# Shaping a nanobody against a Knr4/Smi1-like domain

## The starting design and its target

The starting design is a nanobody of 113 residues, and the model finds no convincing way to seat it on its target, a Knr4/Smi1-like domain-containing protein from Bacillales. All structures and binding outcomes described here come from computation, and none has been measured.

Target sequence: MQSNQEVLTEARLQVFERIIGVQLPNHYRDFLLRYNGGYPKPYYFIISEGQGKGMVNIFYGIGGMYDNLDKKIDIFDDILNAGFLPIADDSGGNQICIGLTEKCFGNIYFGIHDEDTEDMDNMYFISENFKVFLENLYDDTEE

Starting nanobody: DVQLQASGGGSVQAGGSLRLSCVASQNIPDDSDVGWYRQVPGSQRERVALIFGAIEFYAGSVEGRFTISRDNAKNSIYLQMNNLKPEDSAVYYCRAEGDSDYWGQGTQVTVSS

Predicted structure:
């Protein structure tokens, strides 16, 4: 049975962090421990003036759910090697990512899906941290 | 201890709507996470909808059909369920999670095809 109800433990989260070699930013860690993935509402965000708005389809969790972080770091190993963790997608397969290197730690980026993801030019800065990213999600119909 | 009382369940035809209510015996702290879970006999409880800060989170099976809401003045949590399907049949439990973890006793929802 695939479910969003899986409760993430601190111990399991630390296993994931050992796999990726870094402790996750605190606001995102708290989100995983409380929610462990799921579909947000509202879900729109601003990419940039030129790119317009994006949307969050689903935040990934850790565990046996279909959209899980372990699978995603394997699929998007080039993004991980560039110092970013994919944490959600949009409906088109583009990735919302959180920065893992010292320079961008905890920053939120939008990565347009293409095969040349080693290039930092494919990443659009969205928010300074995960908490601000969530706070800025909005509903297109309510403005 | 806070006690949660869920109500509003019942029998409904597929495509119908129900609104569940959950009333707390005392104030639910404003910073508590609140939500609805459901359980079919023989299965684990599954997360249906939660409020975390200002954001609502939904399971994929109910996304777009269910809406969670909270009225702190009435110490109440609600679940509006639209376009119900037979697979939504379950006992629905409300939950409030803060310093302590509180569960309602449940309300049955039965959706006939």
């Amino acid at each position: 049975m695939q479910s969003n109800q899986e409760v993430l433990t601190e111990a399991r989260l630390q296993v994931f962090e050992r796999i990726i070699g870094v402790q996750l930013p605190n606001h995102y860690r708290d989100f995983l421990l409380r929610y462990n993935g799921g579909y947000p509402k509202p879900y729109y965000f601003i990419i940039s003036e030129g790119q317009g708005k994006g949307m969050v389809n689903i935040f990934y969790g850790i565990g046996g759910m279909y959209d899980n972080l372990d699978k995603k770091i394997d699929i998007f190993d080039d993004i991980l090697n560039a110092g970013f963790l994919p944490i959600a997608d949009d409906s088109g397969g583009n990735q919302i990512c959180i920065g893992l290197t010292e320079k961008c730690f905890g920053n939120i980026y939008f990565g347009i899906h293409d095969e040349d993801t080693e290039d930092m030019d494919n990443m659009y800065f969205i928010s300074e941290n995960f908490k601000v990213f969530l706070e800025n999600l909005y509903d297109d119909t309510e403005e | 201890d806070v006690q949660l009382q869920a109500s509003g369940g019942g029998s409904v035809q597929a495509g119908g709507s129900l609104r569940l209510s959950c009333v707390a015996s005392q104030n639910i702290p404003d910073d508590s996470d609140v939500g609805w879970y459901r359980q079919v006999p023989g299965s684990q409880r599954e997360r249906v909808a939660l409020i975390f800060g200002a954001i609502e989170f939904y399971a994929g099976s109910v996304e777009g059909r269910f809406t969670i809401s909270r009225d702190n003045a009435k110490n109440s949590i609600y679940l509006q369920m639209n376009n119900l399907k037979p697979e939504d049949s379950a006992v629905y439990y409300c939950r409030a999670e803060g310093d302590s973890d509180y569960w309602g006793q449940g309300t049955q929802v039965t959706v006939s095809s």

Residues are numbered sequentially along each chain, without an antibody numbering scheme. Every swap is made in the binder, and each step is built on, and compared with, the best design so far.

## The CDR2 region

The first step combines L50K, F52Y and F57Y, and computed binding goes down. These swaps put a charge and hydroxyl groups onto a hydrophobic stretch of CDR2. Neither version has a reliable placement, so contacts cannot explain the decline, and the starting design stays.

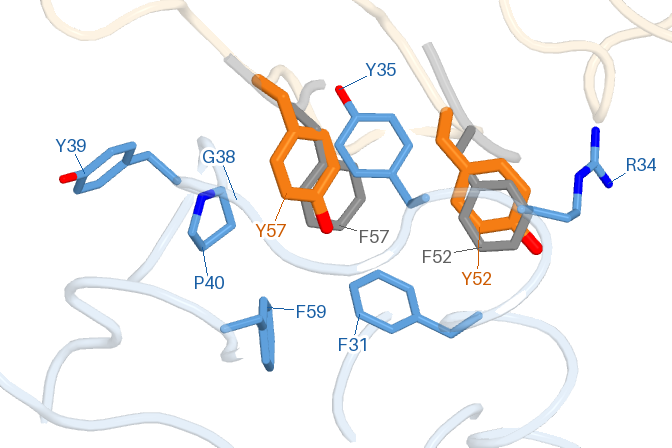
The F57Y and F52Y swaps near target Phe31, Tyr35 and Pro40, with old side chains in gray, new ones in orange and target residues in blue. Here and below, any dashes link polar atoms that lie close in one sampled model; the description keeps to bonds found in a majority of the models.

With I55L alone, predicted affinity is essentially unchanged. The model does now place the binder, with Leu55 resting against the target's Leu134 and Leu137. That is a reasonable hydrophobic match, but it brings no clear gain, and the swap is set aside.

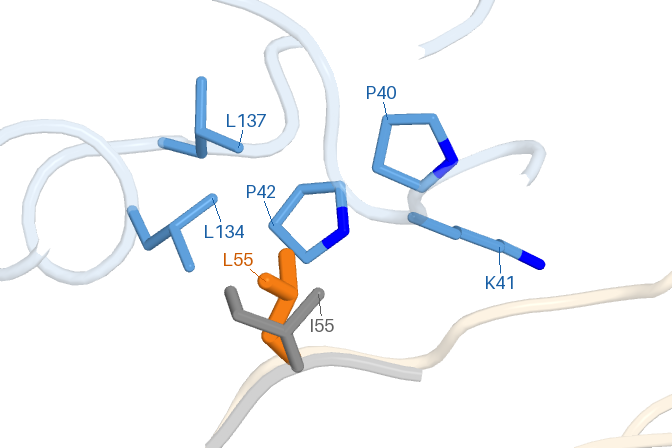
The I55L swap beside target Pro40, Pro42, Leu134 and Leu137.

Next come I51Y, F52M and I55W, which together are predicted to be harmful. Positions 51 and 55 acquire large aromatic rings, while position 52 trades its ring for a flexible chain. The binder remains unplaced, leaving the cause unknown, and none of these is kept.

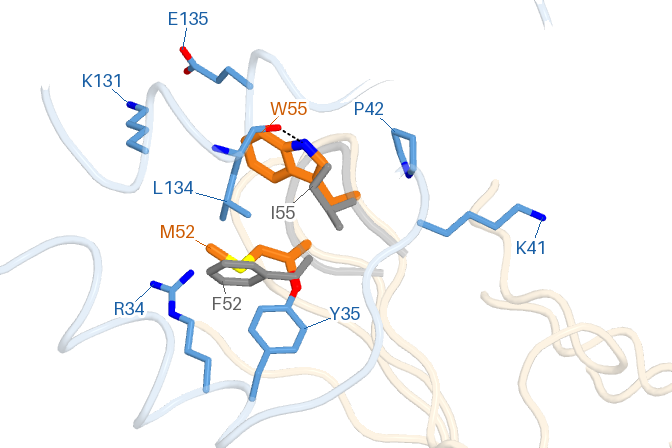
The I55W and F52M swaps with target Tyr35, Pro42 and Leu134.

When I28L, I55L and F57L are made together, the modelled interaction gets stronger, and a defined interface appears where the starting design has none. Binder Leu55 lies against the target's Pro40 and Leu134. Leu57 nestles among Phe31 and Tyr35, both helical, and the strand residues Gly38, Tyr39 and Pro40. Leu28, in CDR1, makes no lasting contact.

Aromatic rings and proline offer a nonpolar surface that suits leucine, and Leu57 may fit where a rigid phenylalanine cannot. Since F57L is not tested alone, the gain belongs to the combination, which becomes the best design so far.

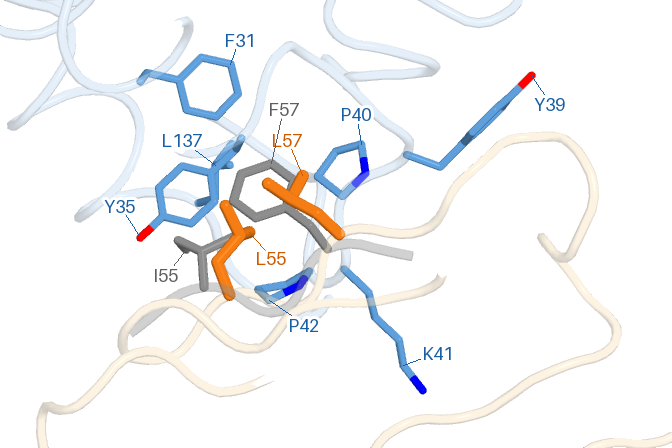
The F57L and I55L swaps among target Phe31, Tyr35, Tyr39, Pro40 and Leu137.

## Contacts around the leucines

The step combining L55I with the CDR3 swaps G98D and S100G is predicted to be harmless, though no help. Ile55 keeps the contact with target Leu134 and exchanges Pro40 for Pro42 and Leu137, while positions 98 and 100 engage the target in neither form. This patch seems to accept either branched hydrophobic side chain. The design with Leu55 is retained.

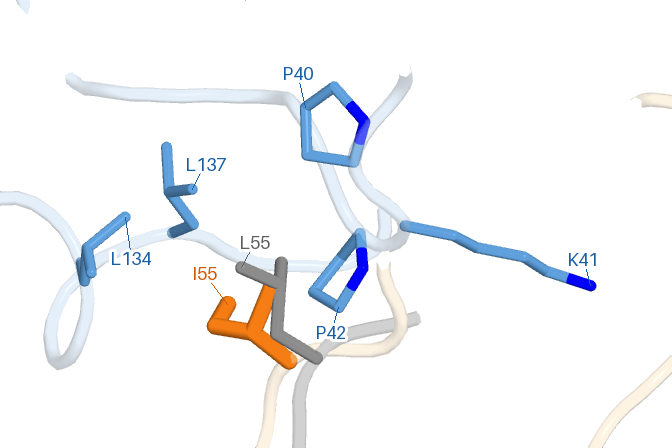
The L55I swap next to target Pro40, Pro42, Leu134 and Leu137.

A59S is predicted to stabilize the complex and is carried forward. Binder Ala59 only grazes the target's Tyr39, and Ser59 brushes both Tyr39 and Asn4. A small hydroxyl group may suit this polar edge, but such faint contacts do not really account for the gain.

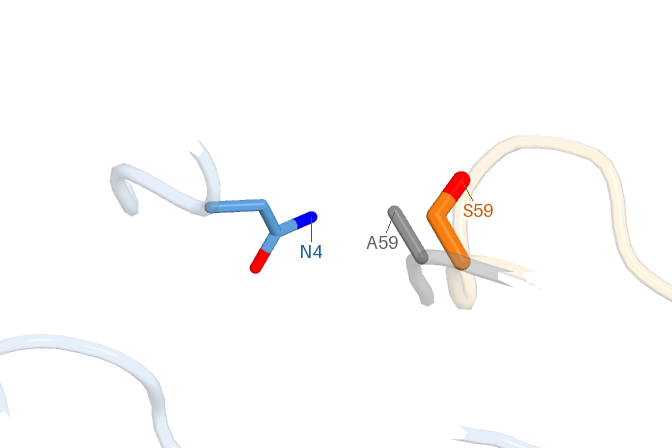
The A59S swap near target Asn4.

After D33E, in CDR1, computed binding stays about level. Both aspartate and glutamate form a salt bridge with the target's Arg34, and both hydrogen-bond to Tyr35 and lie against it. The carboxylate apparently reaches its partners at either length, and Asp33 stays.

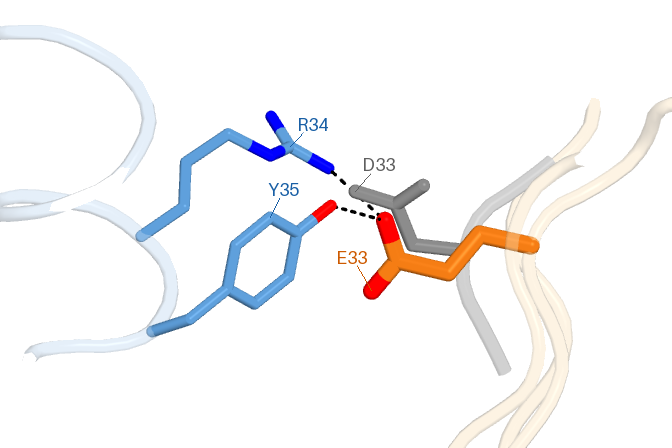
The D33E swap facing target Arg34 and Tyr35.

## The surface around target Pro40

The swap L55G makes predicted affinity decrease sharply. Binder Leu55 covers the target's Pro40 and Leu134, whereas with glycine the model can no longer position the nanobody. Removing the side chain probably leaves that nonpolar patch bare and may also loosen the loop. Leucine is kept.

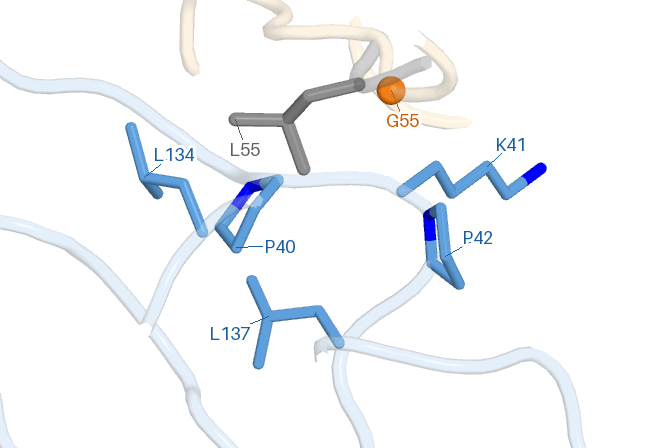
The L55G swap with target Pro40, Pro42, Leu134 and Leu137.

With L57Y, the modelled interaction gets much weaker. Binder Leu57 is enclosed by target Phe31, Tyr35 and the run from Gly37 to Pro40, and the tyrosine variant has no dependable placement. The likely reading is that the hollow is too tight for an aromatic ring, which agrees with the unplaced Phe57 of the starting design. The swap is dropped.

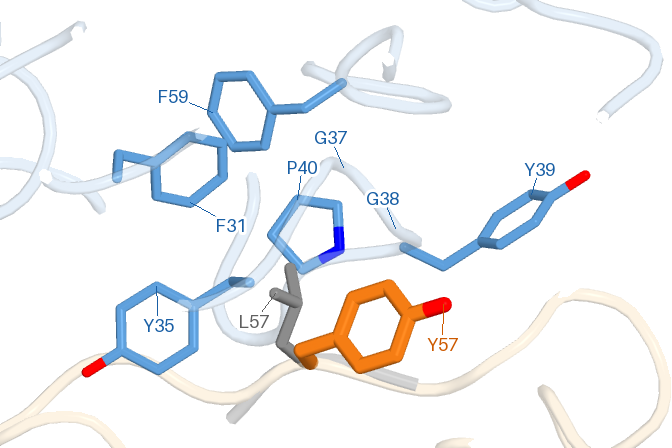
The L57Y swap, laid onto the earlier design's pose, with target Phe31, Tyr35 and Gly37 to Pro40.

L57I is predicted to destabilize the complex too, although less severely. Ile57 still touches target Phe31, Gly38 and Pro40 but loses Tyr35, Gly37 and Tyr39, and binder Asp33 no longer rests against Tyr35. Isoleucine has the same volume as leucine but branches closer to the backbone, so shape appears to matter here as well as size. Leu57 remains.

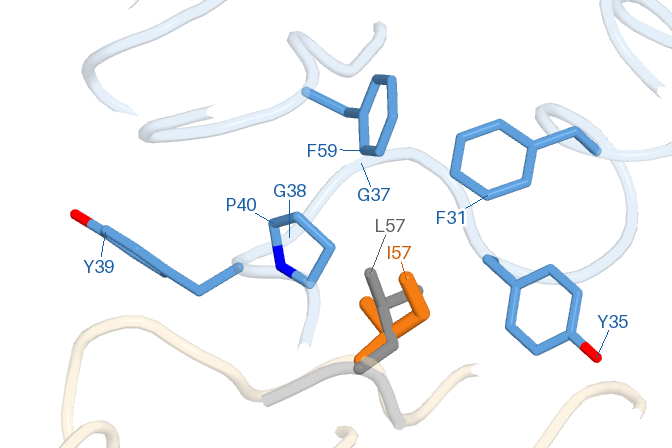
The L57I swap among target Phe31, Tyr35, Gly38 and Pro40.

## Target Tyr35 and the neighbouring strand

On making F52A, computed binding goes up, and the variant becomes the best design so far. Binder Phe52 touches the target's Phe31, Tyr35 and Leu134, while Ala52 reaches only Tyr35. Meanwhile the framework residue Arg47 comes to lie against Tyr35. The phenyl ring may have been crowding the interface, so that trimming it lets its neighbours settle. A side chain with more contacts is not necessarily a better fit.

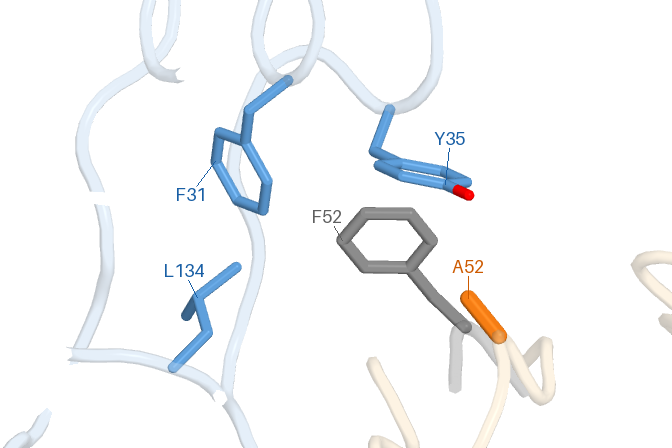
The F52A swap beside target Phe31, Tyr35 and Leu134.

The combination of D33Y, A52I and L57W is predicted to be very harmful and is discarded. Beforehand, binder Asp33 hydrogen-bonds to target Tyr35, Ala52 sits against the same ring and Leu57 fills its hollow. Afterwards no trustworthy complex is found. Every swap adds bulk around Tyr35, and tryptophan is larger than the tyrosine already tried at 57, so crowding is plausible, although the blame cannot be divided.

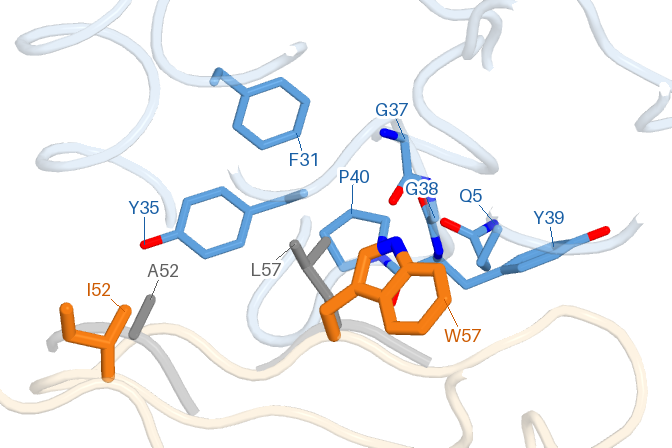
The L57W and A52I swaps, laid onto the earlier design's pose, near target Phe31, Tyr35 and Pro40.

Y58V brings a steep decrease in predicted affinity. Binder Tyr58 makes a backbone-to-backbone hydrogen bond with the target's Tyr39, and with valine the nanobody loses its defined position. Valine has the same backbone groups, so that bond alone does not explain the result. The tyrosine ring may help hold this segment in shape, and it is kept.

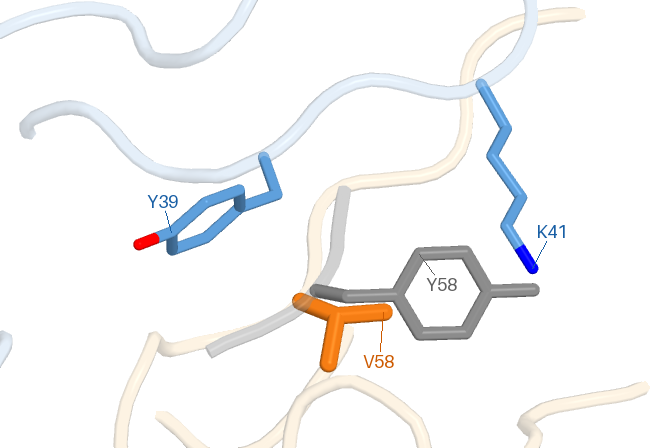
The Y58V swap alongside target Tyr39 and Lys41.

## The rim at target Glu135

With D30S, A54K and S100R together, the modelled interaction gets stronger, and all three are carried forward. Binder Ala54 only skims the target's Lys41 and Pro42, whereas Lys54 reaches across to hydrogen-bond with the backbone of Glu135. Positions 30 and 100 have no persistent contact before or after. Elsewhere, binder Glu97 gains a salt bridge to target Arg34, and Arg47 stops packing against Tyr35. Lysine's long, amine-tipped chain suits an exposed backbone carbonyl, but each swap also makes the binder more positive, and their contributions cannot be separated.

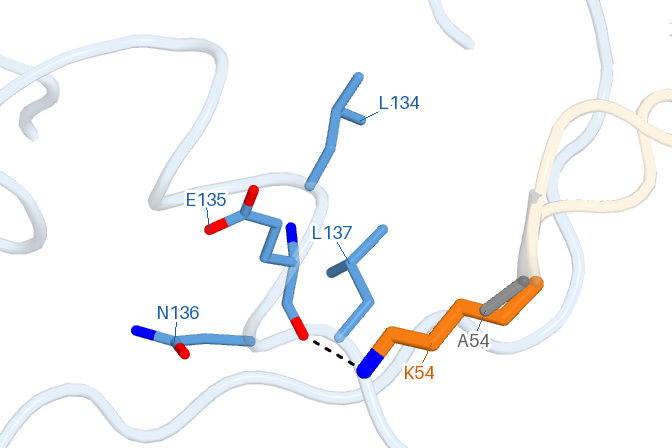
The A54K swap with target residues Leu134 to Leu137.

For D33E, K54R and L55P, computed binding falls a long way, and the swaps are rejected. The model cannot seat this variant, so binder position 33 loses its links to target Arg34 and Tyr35, position 54 its bond to Glu135, and position 55 its contact with Pro40 and Leu134. D33E was neutral in an earlier design, which shifts suspicion to the others. Proline restricts the backbone and has less reach than leucine, though Arg54 cannot be cleared.

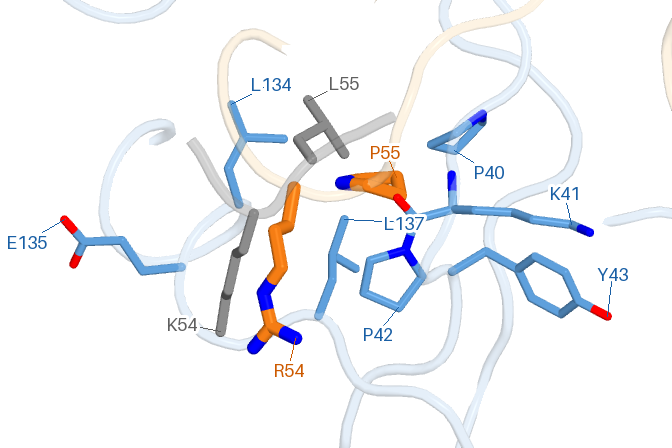
The L55P and K54R swaps, laid onto the earlier design's pose, near target Pro40, Leu134 and Glu135.

## What the target wants from a binder

The best design overall carries I28L, D30S, F52A, A54K, I55L, F57L, A59S and S100R. Its predicted affinity is far above that of the starting design, and its interface is modelled with confidence.

Final nanobody: DVQLQASGGGSVQAGGSLRLSCVASQNLPSDSDVGWYRQVPGSQRERVALIAGKLELYSGSVEGRFTISRDNAKNSIYLQMNNLKPEDSAVYYCRAEGDRDYWGQGTQVTVSS

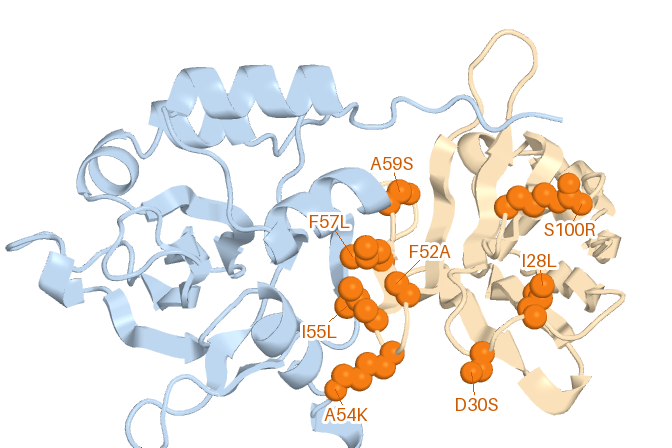
The whole final complex, with the target in pale blue, the binder in pale orange and side chains that differ from the start as orange spheres.

The predictions favor an interface carried by CDR2. Binder position 57 is best served by leucine, fitted among target Phe31, Tyr35, Gly38 and Pro40. Position 55 wants a branched hydrophobic side chain, leucine or isoleucine, against Leu134 and the nearby prolines. Position 52 does best small, joining Leu50 against target Tyr35. Binder Glu56 and Tyr58 pair their backbones with target Lys41 and Tyr39, and the tyrosine at 58 is worth preserving.

Around this core, the modelled complex favors polar partners. An acidic residue at binder position 33 serves target Arg34 and Tyr35, with Glu97 of CDR3 also bridging to Arg34. Lys54 reaches the backbone of Glu135, and serine is preferred to alanine at 59. From the framework, Arg47 hydrogen-bonds to the backbone of target Tyr35 and Gly37, and Glu63 lies against Tyr39.

The predictions argue against aromatic rings or isoleucine at 57, phenylalanine at 52, glycine at 55 and valine at 58. Proline at 55 and extra bulk at 33 are also suspect, although both were tried only alongside other swaps.